# Reading a Nanobody Interface on a DUF1659 Protein

The target was a DUF1659 domain-containing protein from Tissierella, possibly just one domain of it.

Target sequence: MAIDVLKEKLTLRLEFDDGVVNGKQKVHPKTFAQIKTTADDLNLHAAAKTIASLQNRPLLKVQRIETTSLIEE

Starting nanobody: QVQLVESGGGLVQAGGSLRLSCAASGRTLRILGYGWFRQAPGKEREFVAAILTIFGETYYADSVKGRFTISRDNAKNTVYLQMNSLKPEDTAVYYCAAADDSLDYDSEEDYDYWGQGTQVTVSS

Co-folded model of the target and the binder:
Amino acid sequence: MAIDVLKEKLTLRLEFDDGVVNGKQKVHPKTFAQIKTTADDLNLHAAAKTIASLQNRPLLKVQRIETTSLIEE
Amino acid sequence: QVQLVESGGGLVQAGGSLRLSCAASGRTLRILGYGWFRQAPGKEREFVAAILTIFGETYYADSVKGRFTISRDNAKNTVYLQMNSLKPEDTAVYYCAAADDSLDYDSEEDYDYWGQGTQVTVSS
């Protein structure tokens, strides 16, 4: 028995600093919900930094989120 | 606030070409991507093409792949849809849209700003 892995979706999520409210760090997310699953981490991070340079808020985090299916062959 | 104005629609014979333009103004630096949608009479509005600010990635509905090309001129804040090999079924009002904080490129619900639309009519 073999299990195939199918990459279904790649999401890029940027978290921007949105200040502190009631002692708690607030974040403002910007999200590309579907991008090509073949994008590599180096290029994703570089592109995120370029996008962030156009914003008025500091970039706190860059997240790659993959959804995969595990399929019994 | 972002304003979008489409232009370039018109009447064209099947097999012909048109280029649509979408001029964006206002706070455009925050936009994650632009999309083109279309609506034929009596039908639901459907996704046509999108261009994302990340890598300039482009996406197309299956019905237009190989015939339509979306592109962007950052200096002019303008998005284009080059439509080649037009068919009568491409007849519709074409809308430009832009997304600010969340973008699933083929989900019209994610687009925050919309133009007024431009009519494209393809005669047989």
């Amino acid at each position: 028995m073999a299990i195939d892995v199918l990459k279904e979706k790649l999401t890029l999520r940027l978290e921007f600093d949105d200040g502190v409210v009631n002692g708690k760090q607030k974040v403002h997310p910007k999200t590309f919900a579907q991008i090509k699953t073949t994008a590599d981490d180096l290029n994703l991070h570089a592109a995120a930094k370029t996008i962030a340079s156009l914003q008025n808020r500091p970039l706190l985090k860059v997240q790659r989120i993959e959804t995969t299916s595990l399929i019994e062959e | 606030q972002v304003q979008l104005v489409e232009s370039g629609g018109g009447l064209v014979q099947a097999g012909g070409s048109l280029r649509l333009s979408c001029a964006a103004s206002g706070r455009t630096l925050r936009i994650l991507g632009y999309g083109w949608f279309r609506q034929a009479p009596g039908k639901e509005r459907e996704f046509v093409a999108a261009i994302l600010t990340i890598f300039g990635e482009t996406y197309y509905a299956d019905s237009v792949k190989g015939r339509f090309t979306i592109s962007r001129d950052n200096a002019k804040n303008t998005v284009y849809l080059q439509m080649n090999s037009l068919k009568p079924e491409d007849t519709a009002v074409y809308y430009c849209a832009a997304a600010d904080d969340s973008l699933d490129y083929d989900s019209e619900e994610d687009y925050d700003y919309w133009g007024q639309g431009t009519q494209v009519t393809v005669s047989s």

The site included a target strand (H28 to F32), the following loop (A33 to A39) and a helix (N43 to L54). Numbering runs sequentially along each chain, not by an antibody scheme. All structures and binding effects here were computed, not measured, and may be mistaken.

Each mutant carried paired replacements in the nanobody and was compared with the template, the best design up to that point. Residues belong to the nanobody unless marked as the target's.

## 1. R30S/L52E

In CDR1, R30 made a backbone hydrogen bond to target K30, while L52 in CDR2 packed against target F32. The mutant was predicted to diminish binding. It had no reliable pose, but a carboxylate would plausibly be a poor partner for an aromatic face.

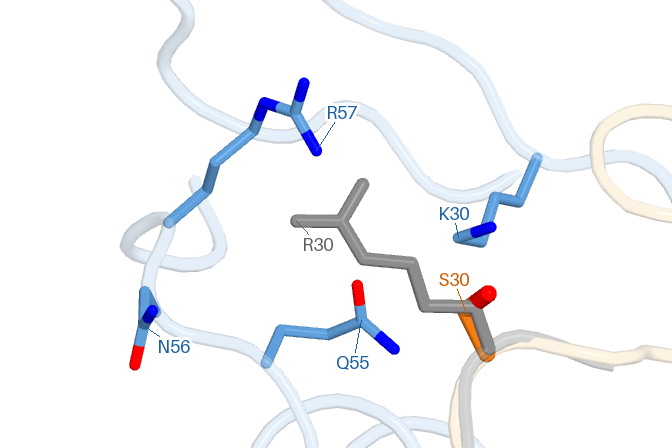
R30S near target K30, Q55 and R57, with the old side chain gray, the new one orange and target residues blue. Only one of the repeated predictions is pictured each time, with dashes for its possible hydrogen bonds; some don't hold up in repeat predictions, and the text doesn't count them.

## 2. L29I/D104N

The backbone of L29 (CDR1) hydrogen-bonded to target Q55. D104 (CDR3) lay against target A33 and Q34, hydrogen-bonding to the latter. Though conservative, the replacements were predicted to diminish binding. Their contacts could not be modelled confidently, leaving the cause open.

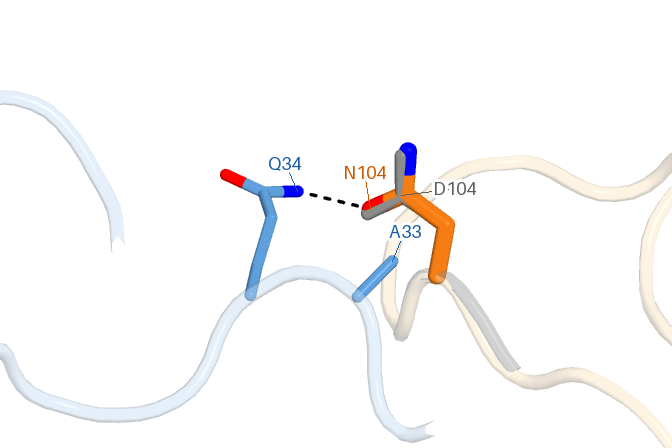
D104N beside target A33 and Q34.

## 3. R27K/D100K

R27 (CDR1) had no consistent partner, whereas D100 (CDR3) held target K30 through a salt bridge and a backbone hydrogen bond. Predicted binding diminished sharply. No dependable pose emerged, although placing lysine next to lysine probably turned attraction into repulsion.

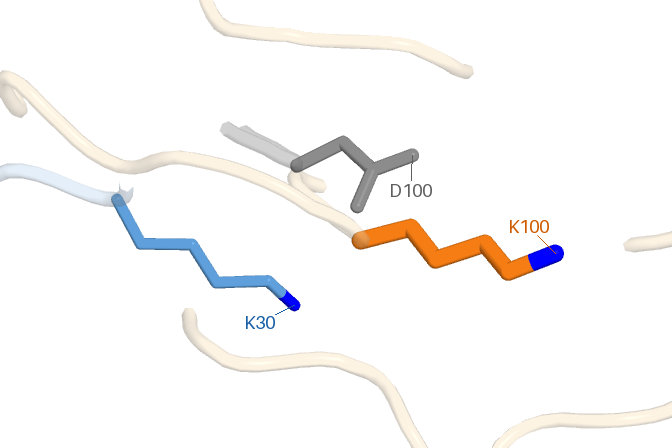
D100K beside target K30.

## 4. T53V/Y59L

Both positions lay in CDR2. T53 grazed target F32 and I51, while Y59 rested on target I35 and K36 and hydrogen-bonded to the latter's backbone. This pair was predicted to diminish binding greatly. With the pose uncertain, the loss could not be traced to either replacement.

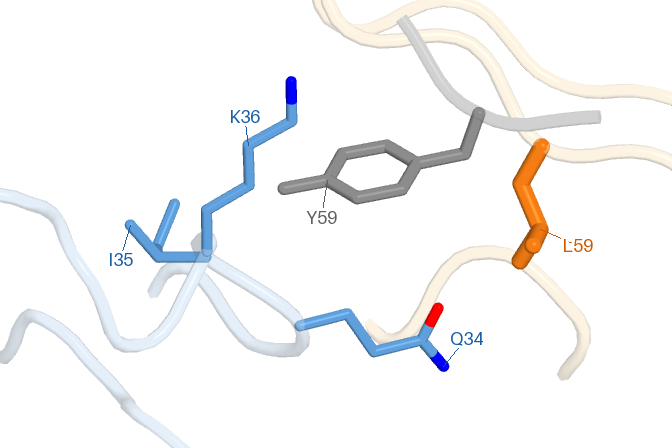
Y59L with target Q34, I35 and K36.

## 5. L29S/F55L

L29 offered its backbone to target Q55, and F55 (CDR2) packed on helix residues N43, L44 and A47 of the target. The mutant was predicted to boost binding and became the template.

S29 only brushed target L54, and L55 met target F32 and A47. Nearby, I54 traded target F32 for T50, and D100 lost its salt bridge. The smaller leucine may have settled more easily between helix and strand, though its effect was not isolated.

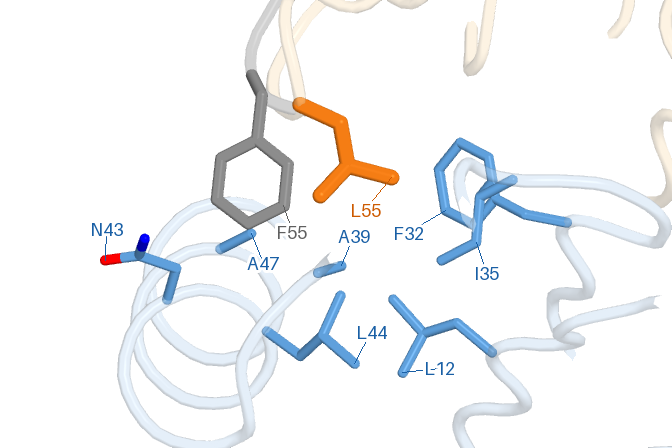
F55L among target L12, F32, I35, N43, L44 and A47.

## 6. E57Q/Y59F

E57 and Y59, both in CDR2, each packed against target K36 and hydrogen-bonded to its backbone. A boost in binding was predicted, so both replacements were carried forward.

Q57 kept the glutamate's contacts, suggesting that they needed no charge. F59 gave up the hydrogen bond but lay against both I35 and K36 of the target. I54 shifted from target T50 to L12 and F32, L55 left target F32, and S29 bonded to target Q55. Better nonpolar seating of CDR2 may explain the gain.

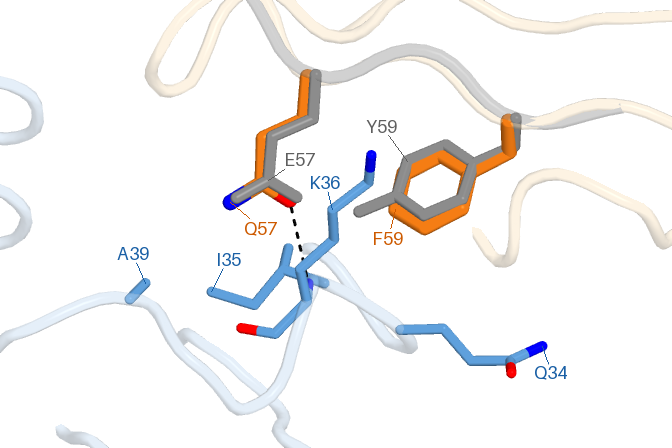
E57Q/Y59F along target Q34, I35, K36 and A39.

## 7. I54F/D101N

I54 (CDR2) nestled among target L12, F32, L44, A47 and I51. D101 (CDR3) hydrogen-bonded to target H28, formed a salt bridge with target K30 and paired backbones with target T31. The replacements were predicted to diminish binding substantially.

F54 lay along the target helix at A47, T50, I51 and L54, away from the strands, while N101 merely skimmed target H28 and K30. The ring was probably too bulky for the hollow, and the amide could not sustain a salt bridge. Either could have been costly.

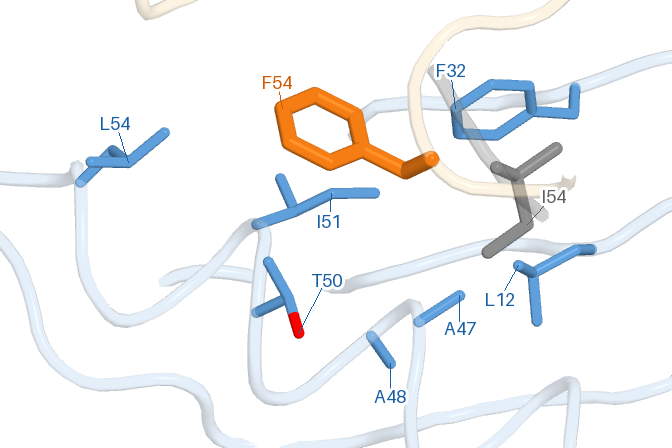
I54F among target L12, F32, A47, T50, I51 and L54.

## 8. L32A/Q57P

L32 (CDR1) leaned on target K30 and F32, and Q57 hydrogen-bonded to the backbone of target K36. Binding was predicted to diminish steeply, and the pose was unresolved. Alanine offers little packing surface, while proline lacks hydrogen-bond donors and constrains a loop, so both were plausible causes.

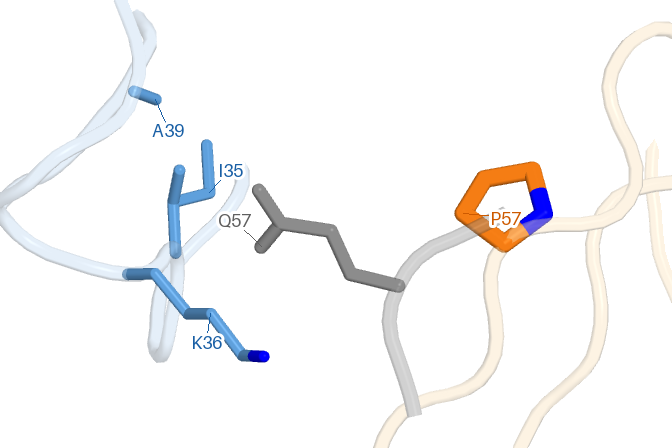
Q57P near target I35, K36 and A39.

## 9. T58W/Y105Q

T58 (CDR2) used its backbone to hydrogen-bond to target K36, and Y105 (CDR3) packed on target Q34. The prediction was for diminished binding.

W58 preserved its bond, and Q105 still touched target Q34, adding a hydrogen bond to that backbone. CDR1 shifted, with L32 moving from target K30 to I51 and S29 releasing target Q55. These mixed changes did not clearly explain the loss.

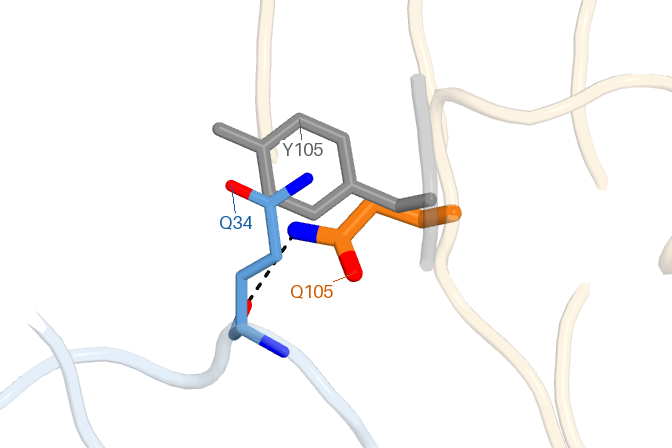
Y105Q beside target Q34.

## 10. L52I/F59A

L52 covered target F32, while F59 covered target I35 and K36. The mutant was predicted to diminish binding severely and could not be placed with confidence. Removing a ring while reshaping another nonpolar contact may have loosened CDR2.

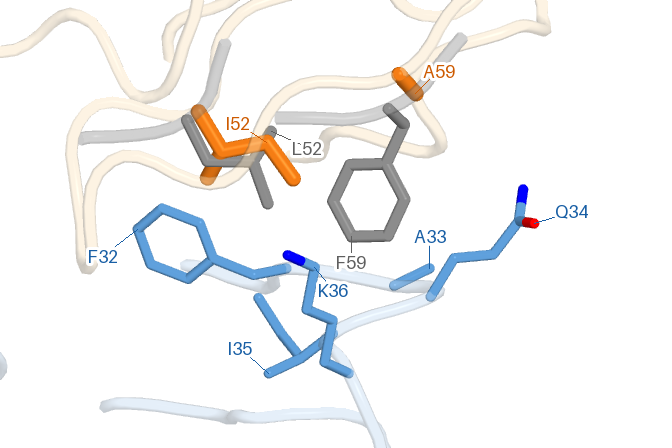
L52I/F59A along target F32 to K36.

## 11. L32W/T58E

L32 sat against target K30 and F32, and the T58 backbone bonded to target K36. Here too, predicted binding was greatly diminished. No trustworthy pose was available, but tryptophan may have crowded a space suited to leucine.

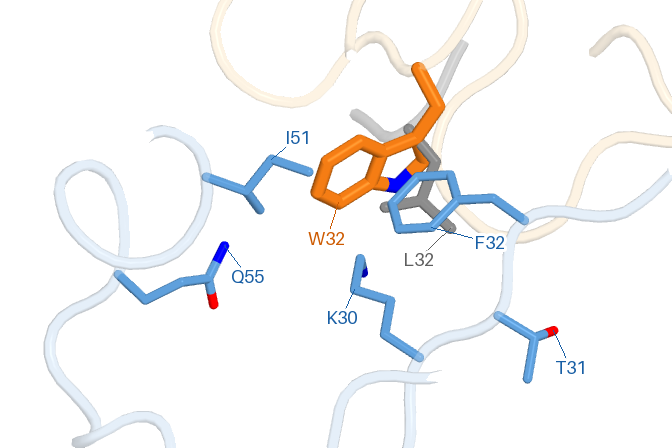
L32W near target K30, T31, F32, I51 and Q55.

## 12. S102T/D104I

Within CDR3, S102 lightly touched target T31, while D104 contacted target A33 and hydrogen-bonded to target Q34. Together the replacements were predicted to diminish binding markedly. The pose was unreliable, but isoleucine's side chain cannot hydrogen-bond, and both new residues branch near the backbone, which could have strained the loop.

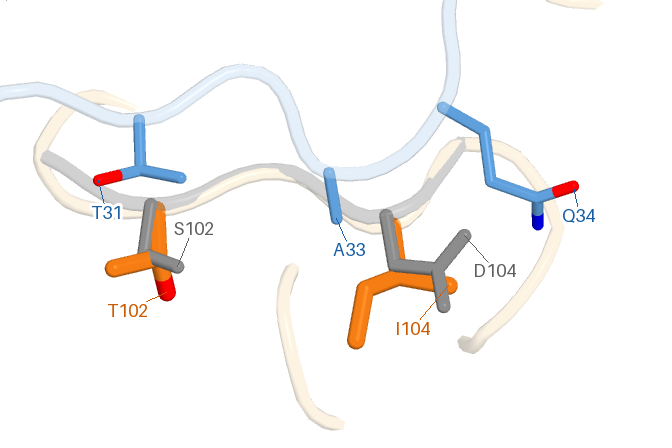
S102T/D104I laid onto the template's pose, with target T31, A33 and Q34.

## 13. R30K/D104E

R30 sat near the like charges of target K30 and R57, and D104 engaged target A33 and Q34. Although both charges were preserved, the mutant was predicted to diminish binding heavily. It gave no credible pose. All the mutants altering D104 had fared worse, hinting that aspartate's exact length and chemistry mattered, though none changed it alone.

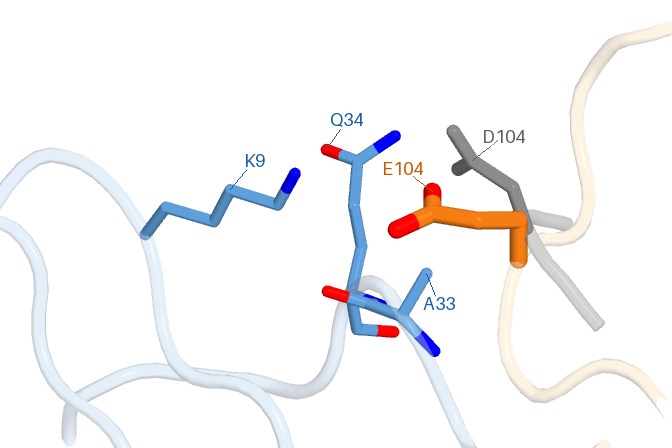
D104E laid onto the template's pose, with target K9, A33 and Q34.

## 14. L55F/D101L

L55 packed on target N43, L44 and A47, while D101 engaged target H28, K30 and T31. Binding was predicted to diminish drastically, with no well-defined pose. Phenylalanine had been accommodated at 55 in the starting design, so losing the carboxylate at 101 seemed the likelier main cause.

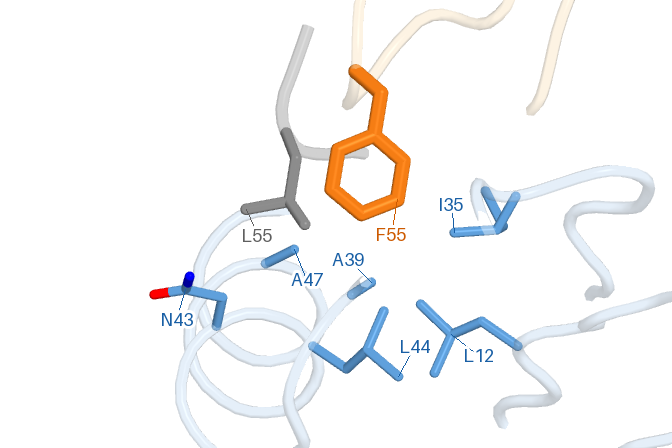
L55F among target L12, I35, A39, N43, L44 and A47.

## 15. S29Y/F59D

S29 made a backbone hydrogen bond to target Q55, and F59 rested on target I35 and K36. Predicted binding was essentially unchanged, and the template stayed.

Y29 packed on target L54, while D59 scarcely reached target K36. L55 and Q57 picked up target I35, and Q57 also bonded to the backbone of target Q34. These contacts may have compensated for the missing ring, which was evidently not indispensable.

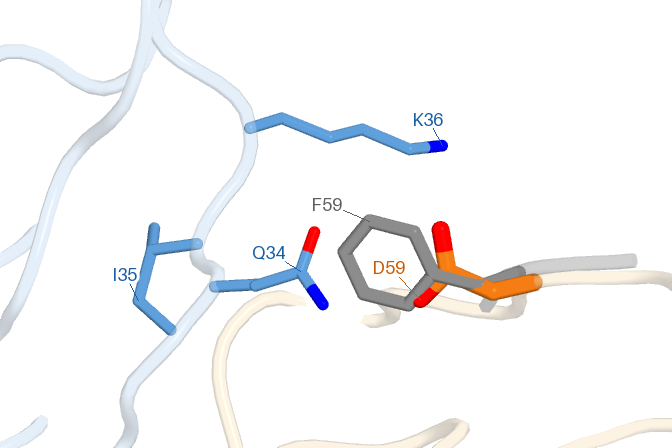
F59D near target Q34, I35 and K36.

## 16. L32I/Q57E

L32 touched target K30 and F32, while Q57 packed on target K36 and bonded to its backbone. This combination was predicted to diminish binding.

I32 and E57 retained those contacts, and E57 added target I35, but D106 in CDR3 lost its hydrogen bond to target Q34. Glutamate formed no salt bridge with the nearby lysine, so its charge may have brought a desolvation cost without a return. Isoleucine's different shape could equally have mattered.

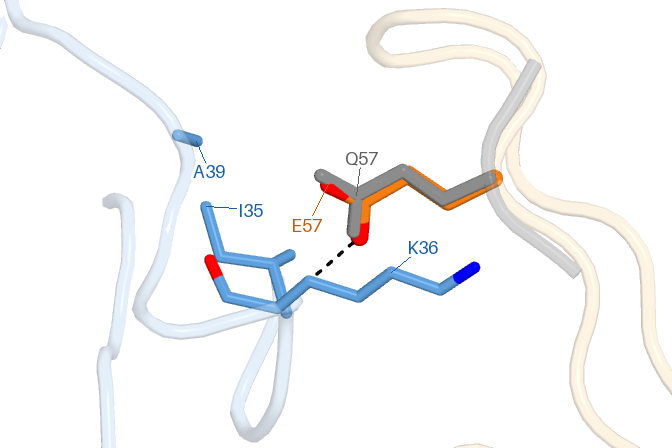
Q57E beside target I35, K36 and A39.

## 17. L32I/L52Y

Both leucines packed on target F32, with L32 also reaching target K30. The mutant was predicted to diminish binding.

I32 kept only target F32. Y52 spread across target F32, A33 and I35 and hydrogen-bonded to the A33 backbone, while I54 took over from F59 at target I35. Tyrosine may have displaced existing packing, although L32I, shared with the previous mutant, was also suspect.

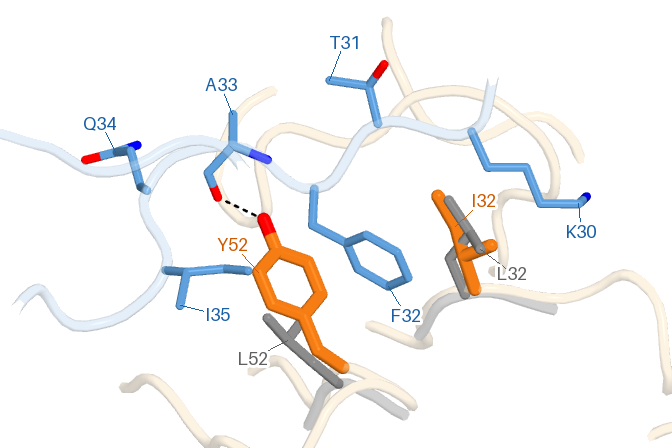
L32I/L52Y along target K30 to I35.

## 18. R30Q/L103I

R30 lay close to the positive K30 and R57 of the target. L103 (CDR3) paired its backbone with those of target T31 and A33. The replacements were predicted to boost binding, and the mutant became the template.

Q30 made only glancing contact with target K30 and Q55. I103 kept the backbone pairing and added packing on target F32. Relief of repulsion and isoleucine's preference for strand geometry may both have helped, though serine at 30 had not sufficed alongside L52E.

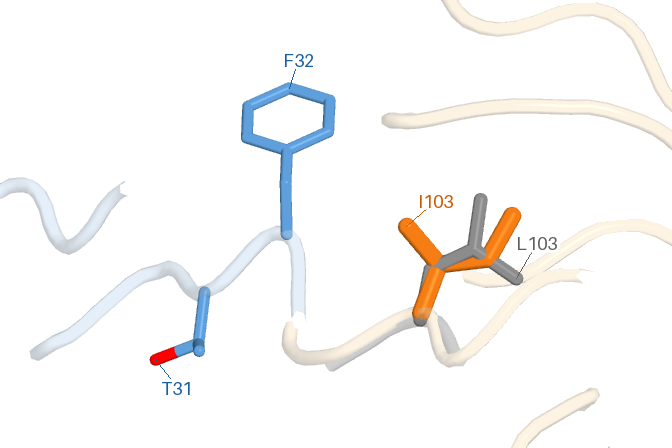
L103I with target T31 and F32.

## The resulting design

The best design carried L29S/R30Q/F55L/E57Q/Y59F/L103I. It was predicted to boost binding greatly over the start, with moderate confidence in the modelled interface.

Final nanobody: QVQLVESGGGLVQAGGSLRLSCAASGRTSQILGYGWFRQAPGKEREFVAAILTILGQTFYADSVKGRFTISRDNAKNTVYLQMNSLKPEDTAVYYCAAADDSIDYDSEEDYDYWGQGTQVTVSS

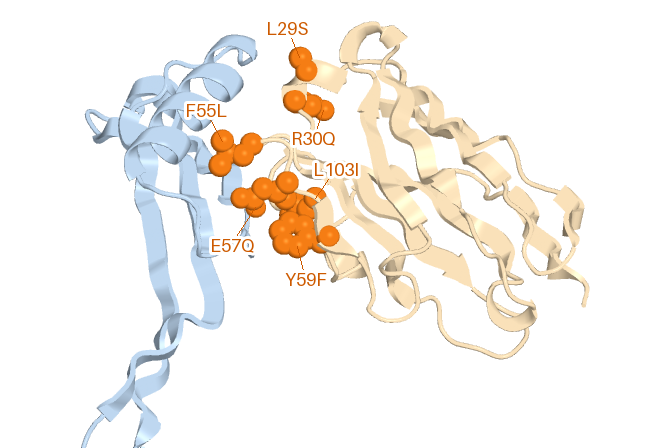
The final complex, with the target pale blue, the nanobody pale orange and side chains that differ from the start as orange spheres.

## What the target wants from a binder

Because replacements came in pairs, these preferences are inferences. The predictions favored medium-sized aliphatic side chains around target F32 and the adjoining helix: leucine at nanobody positions 32, 52 and 55, and isoleucine at 54 and 103. Mutants with larger rings at 32, 52 or 54 fared worse.

Along the target strand, the models favored backbone pairing from 101 and 103, with aspartates at 100 and 101 near target K30. Target Q34 was best served by keeping D104, Y105 and D106. At target I35 and K36, glutamine at 57 and phenylalanine at 59 were favored, although 59 showed some latitude. In CDR1, the small or neutral polar pair S29 and Q30 suited the edge of the site.

The predictions argued against positive charge facing target K30 and R57, a carboxylate against target F32, proline at 57, and giving up D101 or D104.